The target is a DUF4177 domain-containing protein from a Flavobacteriales bacterium, possibly a single domain of it: MLIPFFVFSQKRSKKSSKNSETAMYDMMTIKGVEVPFMEFIPEEEKTDLSNDQLIEFQMKSMLQPGKFKISLDFGNIQTKETTELMRAASRYNSMMVAVNALNAKGWEFVSSDIIANQEVIIHYYYMRKKK

The starting design is a 92-residue minibinder: QRRLTRLERRLATRYYRARIRRFLRRQGLEIEPEMIDEMVQFYADLEDIRFALGGSSSTSFSSLIRRASSSTRRRYRKTKKALRKAQKKKNQ

Modelled complex:
Amino acid sequence: MLIPFFVFSQKRSKKSSKNSETAMYDMMTIKGVEVPFMEFIPEEEKTDLSNDQLIEFQMKSMLQPGKFKISLDFGNIQTKETTELMRAASRYNSMMVAVNALNAKGWEFVSSDIIANQEVIIHYYYMRKKK
Amino acid sequence: QRRLTRLERRLATRYYRARIRRFLRRQGLEIEPEMIDEMVQFYADLEDIRFALGGSSSTSFSSLIRRASSSTRRRYRKTKKALRKAQKKKNQ
Repeated sequence: MLIPFFVFSQKRSKKSSKNSETAMYDMMTIKGVEVPFMEFIPEEEKTDLSNDQLIEFQMKSMLQPGKFKISLDFGNIQTKETTELMRAASRYNSMMVAVNALNAKGWEFVSSDIIANQEVIIHYYYMRKKK
Repeated sequence: QRRLTRLERRLATRYYRARIRRFLRRQGLEIEPEMIDEMVQFYADLEDIRFALGGSSSTSFSSLIRRASSSTRRRYRKTKKALRKAQKKKNQ
């Protein structure tokens, strides 16, 4: 479930603050739904593994990234740029690829949240761009 | 030597904390919060090594361990021991 409240940094570089008010940012969210790869060996196969072999498998599996479905939510901001970015999101296979794509368009990372349930891990990265 | 930025490392630690907590819950394993912190740092260390090697997810777990510093190898052993202990407790 999305956590609706992040405290945005109210601290600004002194170089730019004179021409901006505190609410002078567009906001967007990168949402990544990760389906973890395989975490389990079937019970029948476990009888053939020592406890140490099972533990080693678990530790190795933790390093394997799952499959991501990434979407971009620009809220009510509809421009040629945001439309093109949302279409490109189907090609993003990691949260960092998405962050770098948004950085190239002037969006900066603010904060993140992660929610894990039985089936998936959901990543929320909150980005801002000066208006 | 290349390494993760502070931001990249912070994101990795948040990810692995969530991933480890989910794993422990699904497996019915109990591990103390301080040890979970150690496990998180172990995986963040491995991400740092993978990044230094060009960032490919194809680099094997054993290859990363072979390249690990002594402190990272210590975390590896602590993580393995913690999992071993938790599994024993579950099997009681």

The site has two parts. Binder helix 1 lies along target strands carrying E34, F109, S112 to A116, I121 and H123, and reaches the loop at N117 and Q118. All four binder helices also meet a target helix that presents hydrophobic I55, M59, M62 and L63 beside acidic D52 and E56.

Every structure and outcome here is inferred from computational prediction, not measured. Each variant is built on and compared with the baseline, the best design so far.

## Variant 1: F23P+F61V

With F23P+F61V, the binder is predicted to bind much less tightly. Binder F23 rests on target Q58 and M62, whereas proline keeps only M62 and may distort helix 1. Binder V61 touches target L63 in place of the M59 and K60 covered by phenylalanine. Either mutation could be responsible.

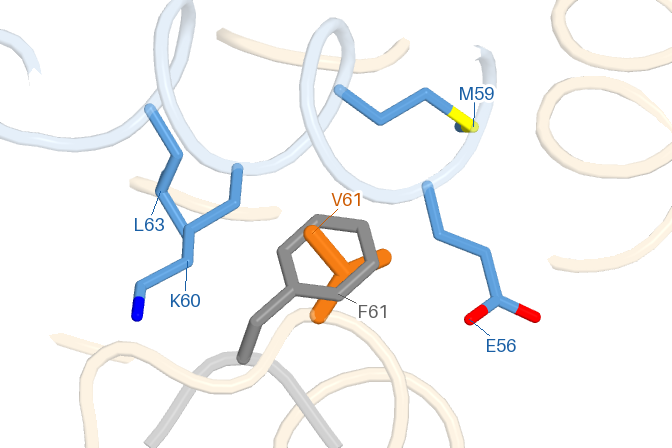
F61V near target E56, M59, K60 and L63, with the old side chain gray, the new one orange and target residues blue. Throughout, dashed lines are the polar contacts of just the one model drawn; only those that persist from model to model count as bonds in the text.

## Variant 2: Y43I+L64F

On this prediction, Y43I+L64F would make binding far weaker. Binder I43 still meets target M62 and L63 but cannot make tyrosine's hydrogen bond to the M59 backbone. Binder position 64 has little contact before or after, so losing the tyrosine is the likelier cause.

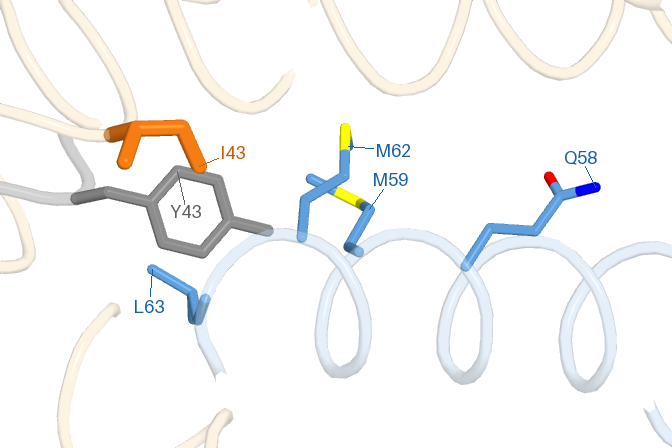
Y43I beside target Q58, M59, M62 and L63.

## Variant 3: Y15M+Y16M+L83R

Modelling Y15M+Y16M+L83R suggests much poorer binding. In the baseline, binder Y15 hydrogen-bonds to target E34 and lies against I114 and H123, binder Y16 touches target M62, and binder L83 covers target I55 and M59. The variant cannot be placed reliably, so its contacts are unknown. Removing two rings and bringing a charge to a hydrophobic patch could both hurt.

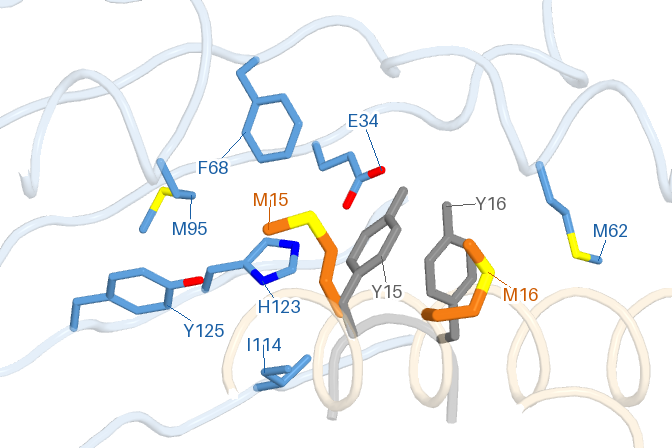
Y15M+Y16M with target residues including E34, M62, I114 and H123.

## Variant 4: L7M+Y16V

Predicted affinity following L7M+Y16V decreases relative to the baseline. Binder L7 touches target F109 and binder Y16 touches target M62, but neither replacement holds a steady contact. Valine is short and a poor helix former, which may contribute.

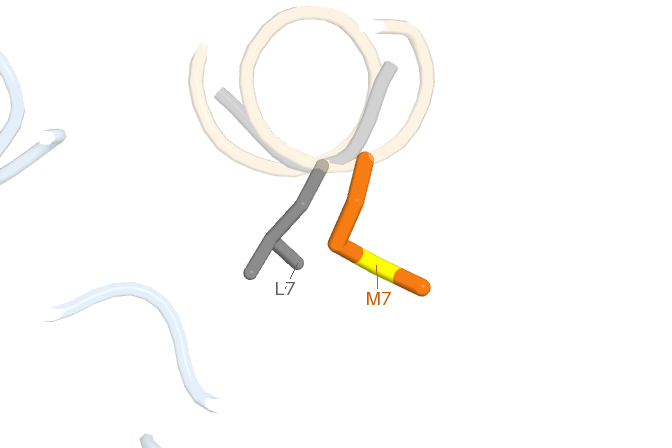
L7M, with the old binder laid onto the new pose and no target residue close enough to draw.

## Variant 5: A18M+R25K+L83I

With A18M+R25K+L83I, the modelled association seems to hold. Binder M18 settles against target I114, A116 and I121, a surface alanine hardly reaches, and binder I83 keeps leucine's contacts with target I55 and M59. Binder K25 gives up a marginal contact with target N117. Binder R19 and R22 both lose target I121, perhaps offsetting the added packing. The starting design remains the baseline.

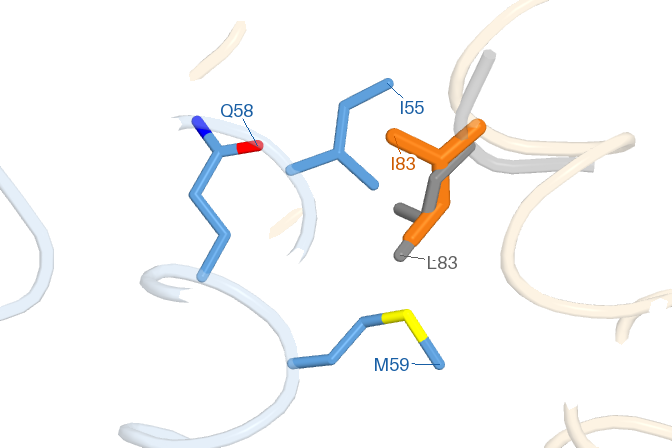
L83I beside target I55, Q58 and M59.

## Variant 6: R14Q+F23N+Q87I

With R14Q+F23N+Q87I, the binder is predicted to bind more tightly, and all three mutations enter the baseline. Binder Q14 loses arginine's salt bridge to target D113 but keeps the S112 backbone bond, adds a bond to that serine's side chain and rests against S112 and I114. Binder I87 gives target I55 a hydrophobic partner where glutamine has no lasting contact. Binder N23 only grazes target M62, so the F23 ring appears dispensable in this combination. No one mutation can be credited.

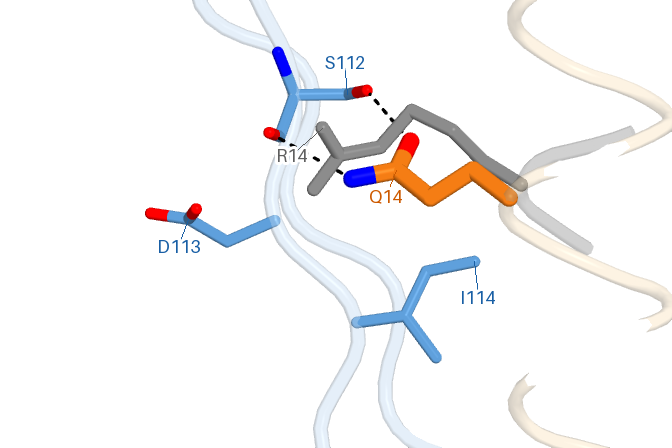
R14Q beside target S112, D113 and I114.

## Variant 7: Y43L+S57D+F61Y

On this prediction, Y43L+S57D+F61Y would make binding much weaker. Binder L43 loses target M59, binder Y61 loses target L63, and binder D57 loosens serine's contact with target P65. Thinner coverage of the target helix is a plausible cause, though binder Q14 also loses its backbone bond to target S112.

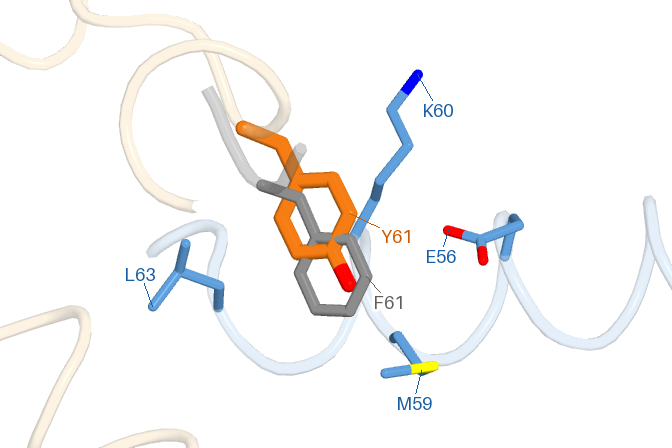
F61Y beside target E56, M59, K60 and L63.

## Variant 8: R19K+R22Y

Modelling R19K+R22Y suggests better binding, and both mutations join the baseline. Binder R22 bonds to the backbone of target N117 and Q118. Tyrosine trades those bonds for one to target E39 and spreads over P36, E39 and Q118 to I121, a surface that seems to suit a broad ring with a polar tip. Binder K19 keeps arginine's contacts with target M62 and I121 and adds a bond to the Q64 backbone, so either mutation may contribute.

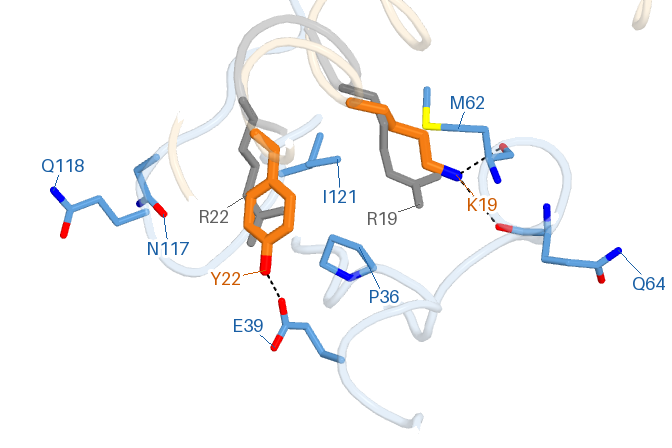
R19K+R22Y among target P36, E39, M62, Q64, N117, Q118 and I121.

## Variant 9: Y15Q+Y43L+S57D

Computed affinity following Y15Q+Y43L+S57D falls below the baseline's. Binder Q15 keeps target H123 and bonds to Y125 but gives up E34 and I114. Binder L43 again loses target M59, while binder D57 gains target P65. The pose shifts, and the new contacts apparently do not make up for the two tyrosines.

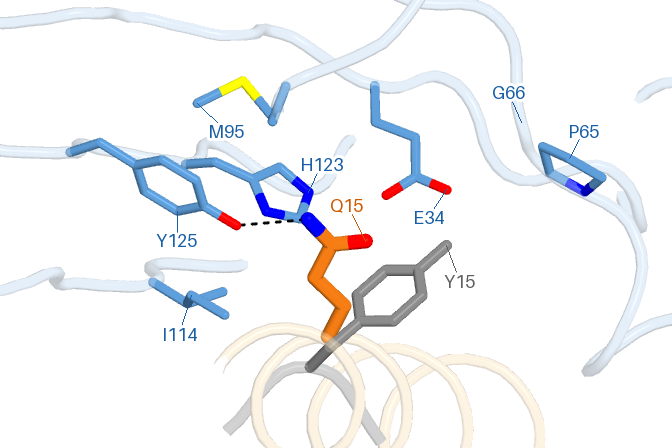
Y15Q with target residues including E34, I114, H123 and Y125.

## Variant 10: Y22F+Y43L+F61Y

With Y22F+Y43L+F61Y, the predicted association deteriorates. Binder F22 preserves the ring's packing but has no hydroxyl for target E39, and binder L43 exchanges target M59 for L63. Binder Y61 keeps its neighbours and adds a hydrogen bond to target E56, seemingly too little to compensate.

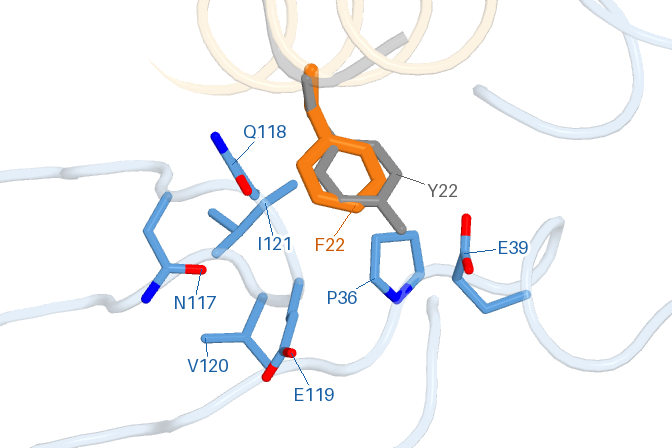
Y22F beside target P36, E39 and N117 to I121.

## Variant 11: Y16V+Q27M+F42L

With Y16V+Q27M+F42L, the binder is expected to bind far less tightly. Binder V16 loses target M62 and L63, binder M27 touches target Q58 without glutamine's hydrogen bond, and binder L42 meets target L63 in place of M59. All three alter the grip on the same target helix, which may explain the accompanying change of pose.

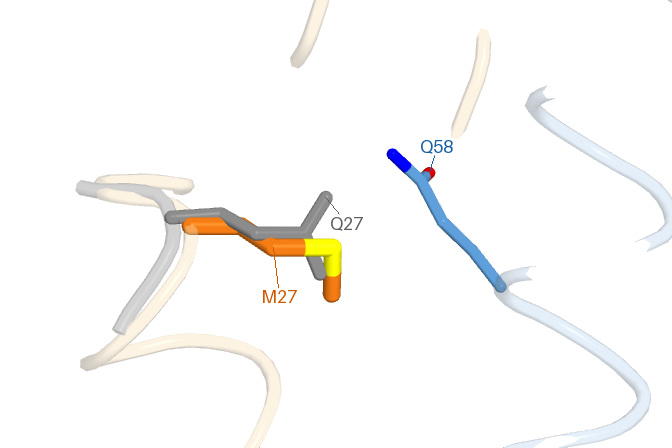
Q27M beside target Q58, with the old binder laid onto the new pose.

## Variant 12: Y15M+R50M

On this prediction, Y15M+R50M would make binding weaker. Binder M15 loses the hydrogen bond to target E34 and only brushes I114 and H123. Binder M50 touches target L63 but cannot bond to its backbone as arginine does. Each methionine removes a polar anchor, and either loss could matter.

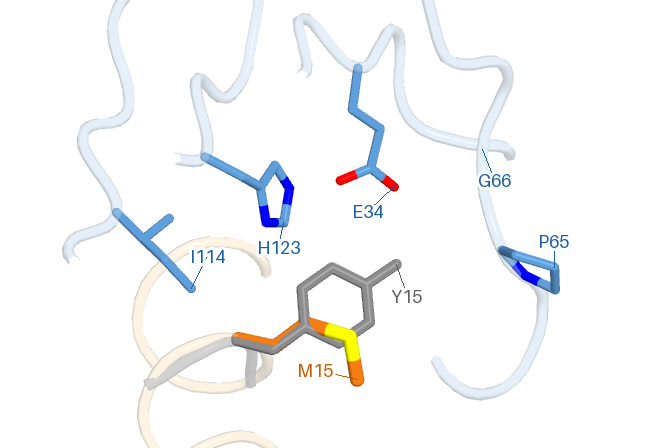
Y15M beside target E34, P65, G66, I114 and H123.

## Variant 13: L7P+R25K

Modelling L7P+R25K suggests essentially unchanged binding, and neither mutation is kept. Binder P7 loses target F109, while binder K25 touches target Q118 as arginine does. The F109 contact therefore looks peripheral, and proline may be tolerated because it sits early in helix 1.

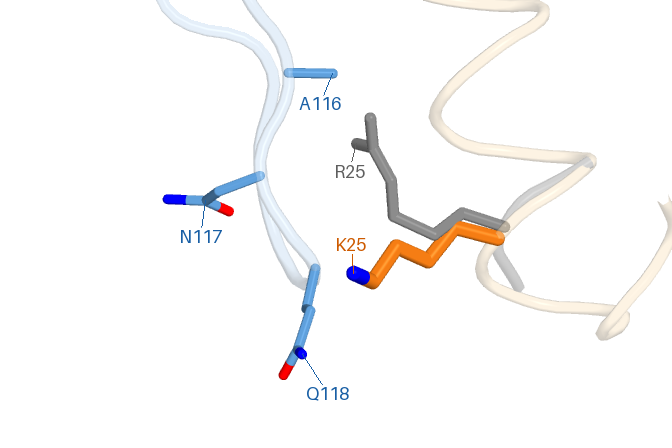
R25K beside target A116, N117 and Q118.

## Variant 14: Y76L+K80V

Against the baseline, predicted affinity decreases following Y76L+K80V. Both new binder side chains still touch target M59, but target E56 loses its hydrogen bond from the tyrosine and its salt bridge from the lysine. This acidic edge of the site seems to need polar partners as well as packing.

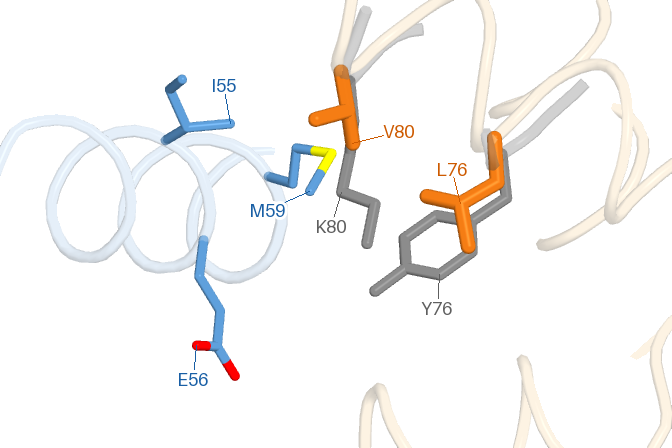
Y76L+K80V beside target I55, E56 and M59.

## Variant 15: Q14L+Y16L

With Q14L+Y16L, the modelled association deteriorates sharply. Binder L14 cannot make glutamine's hydrogen bonds to target S112 and merely skims the strand. Binder L16 hardly reaches target M62, whereas tyrosine covers both M62 and L63. The pose moves, possibly because helix 1 loosens from both parts of the site at once.

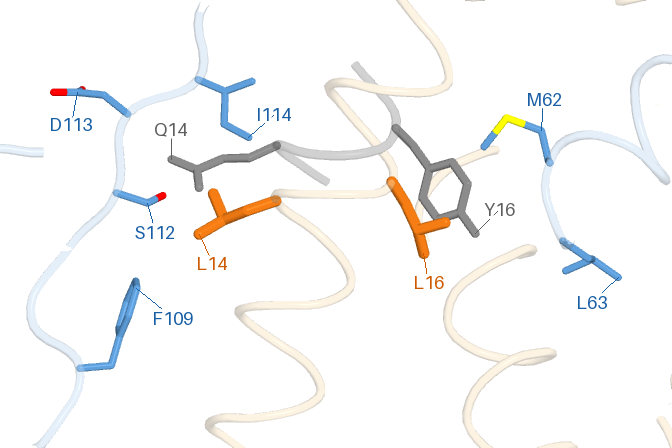
Q14L+Y16L with target M62, L63, F109 and S112 to I114.

## Variant 16: Y43N+L46F

With Y43N+L46F, the binder is predicted to bind much less tightly. Binder N43 leaves target M59 and M62 for L63, which binder position 46 touches before and after. A small polar residue is probably a poor match for two methionines, though the bulk of the new phenylalanine may also interfere.

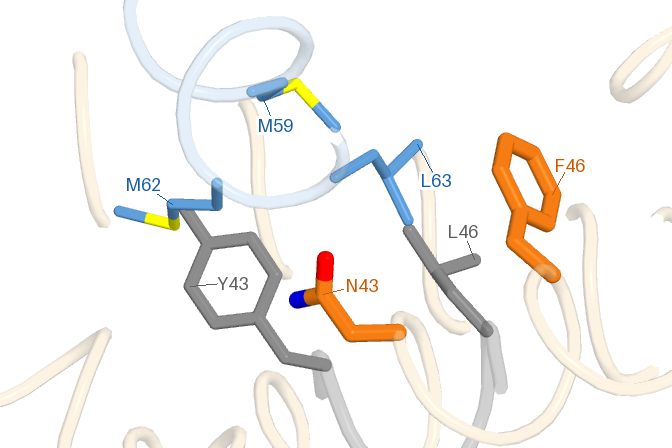
Y43N+L46F beside target M59, M62 and L63.

## Variant 17: A18D+Y22F+R25M

On this prediction, A18D+Y22F+R25M would weaken binding. In an altered pose, binder D18 keeps target I114 but loses I115, binder F22 loses target E39 and Q118 to V120, and binder M25 leaves target Q118. A carboxylate beside isoleucines and the missing tyrosine hydroxyl are both plausible costs.

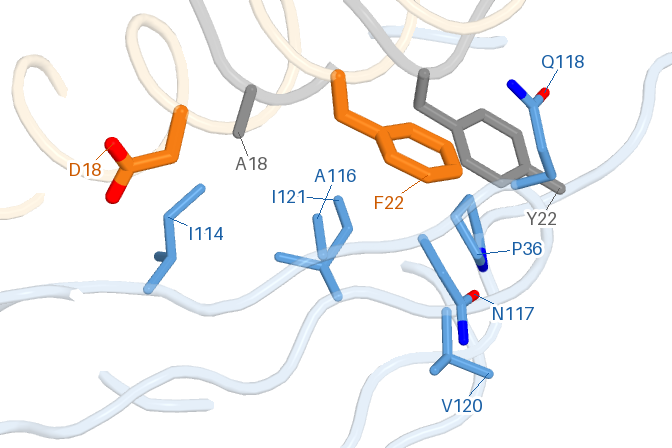
A18D+Y22F with target residues including P36, I114, A116 and I121.

## Variant 18: Y43V+L83F

Modelling Y43V+L83F suggests far poorer binding. Binder V43 exchanges target M59 for L63. Binder F83 keeps target I55 and M59 and extends to Q58 and M62, yet this wider reach does not rescue the variant. The result fits the other replacements of binder Y43, although crowding by phenylalanine is also possible.

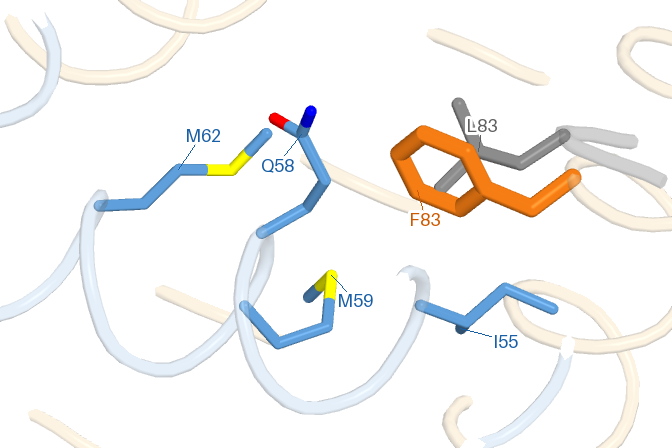
L83F beside target I55, Q58, M59 and M62.

## Variant 19: Y15F+Y22F

Following Y15F+Y22F, computed affinity drops far below the baseline's. Binder F15 keeps only target H123, losing E34 and I114. Binder F22 retains its packing but not its hydrogen bond to target E39. Only two hydroxyl groups are removed, so at least one appears to matter greatly, perhaps by holding helix 1 in place against a target glutamate.

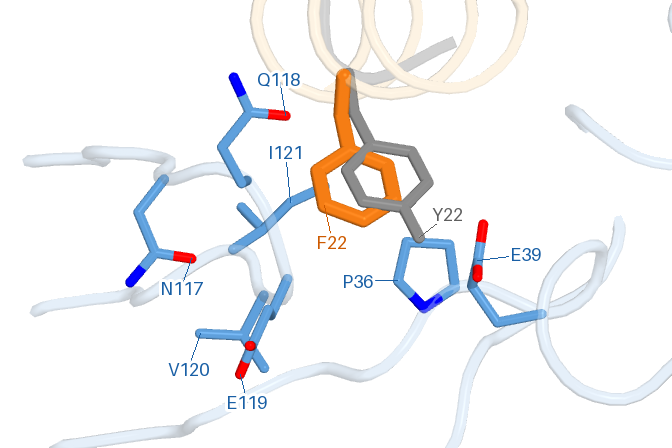
Y22F with target P36, E39 and N117 to I121.

## The resulting design

The best design is variant 8, which carries R14Q+R19K+R22Y+F23N+Q87I. It is predicted to bind far better than the starting design, and its interface is modelled with confidence.

Its sequence is: QRRLTRLERRLATQYYRAKIRYNLRRQGLEIEPEMIDEMVQFYADLEDIRFALGGSSSTSFSSLIRRASSSTRRRYRKTKKALRKAIKKKNQ

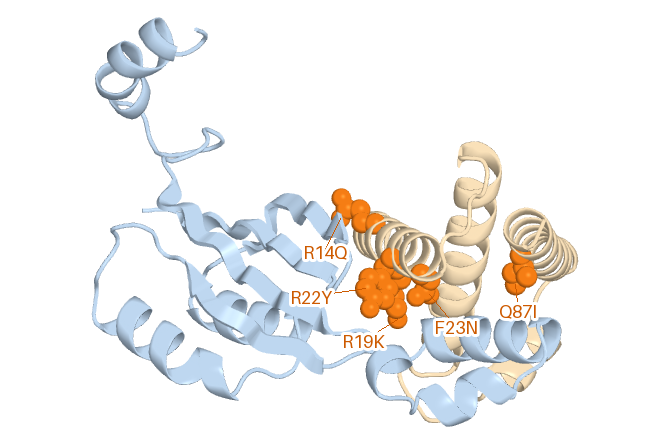
The whole final complex, with the target pale blue, the binder pale orange and side chains that differ from the start as orange spheres.

## What the target wants

Most conclusions about single positions are inferences, because every variant combines mutations. Along the target's strands and adjoining loop, the predictions favor side chains that both pack and hydrogen-bond. On the binder, these are glutamine at 14 for target S112 and I114, tyrosine at 15 for target E34, I114 and H123, and tyrosine at 22 for target P36, E39 and Q118 to I121. Binder K19 links the two parts of the site, touching target I121 while bonding to the backbone of M62 and Q64.

Around target M59, M62 and L63, the predictions favor large aromatic residues, supplied by binder Y16, F42, Y43 and F61. Every variant that replaces binder Y15, Y16 or Y43 fares worse. Aliphatic residues at binder 83 and 87 suit target I55. At the rim, the favored design keeps polar partners, with binder Y76 and K80 meeting target E56, binder Q27 meeting target Q58, and binder R50 meeting the target L63 backbone. The salt bridge from binder R84 to target D52 remains untested.

Binder positions 7 and 25 look permissive, and 23 can do without a ring. The predictions argue against shrinking the central aromatics, stripping the hydroxyls from binder Y15 and Y22, swapping polar anchors for purely hydrophobic side chains and, more tentatively, placing charge at binder 18 or 83, where the target is hydrophobic.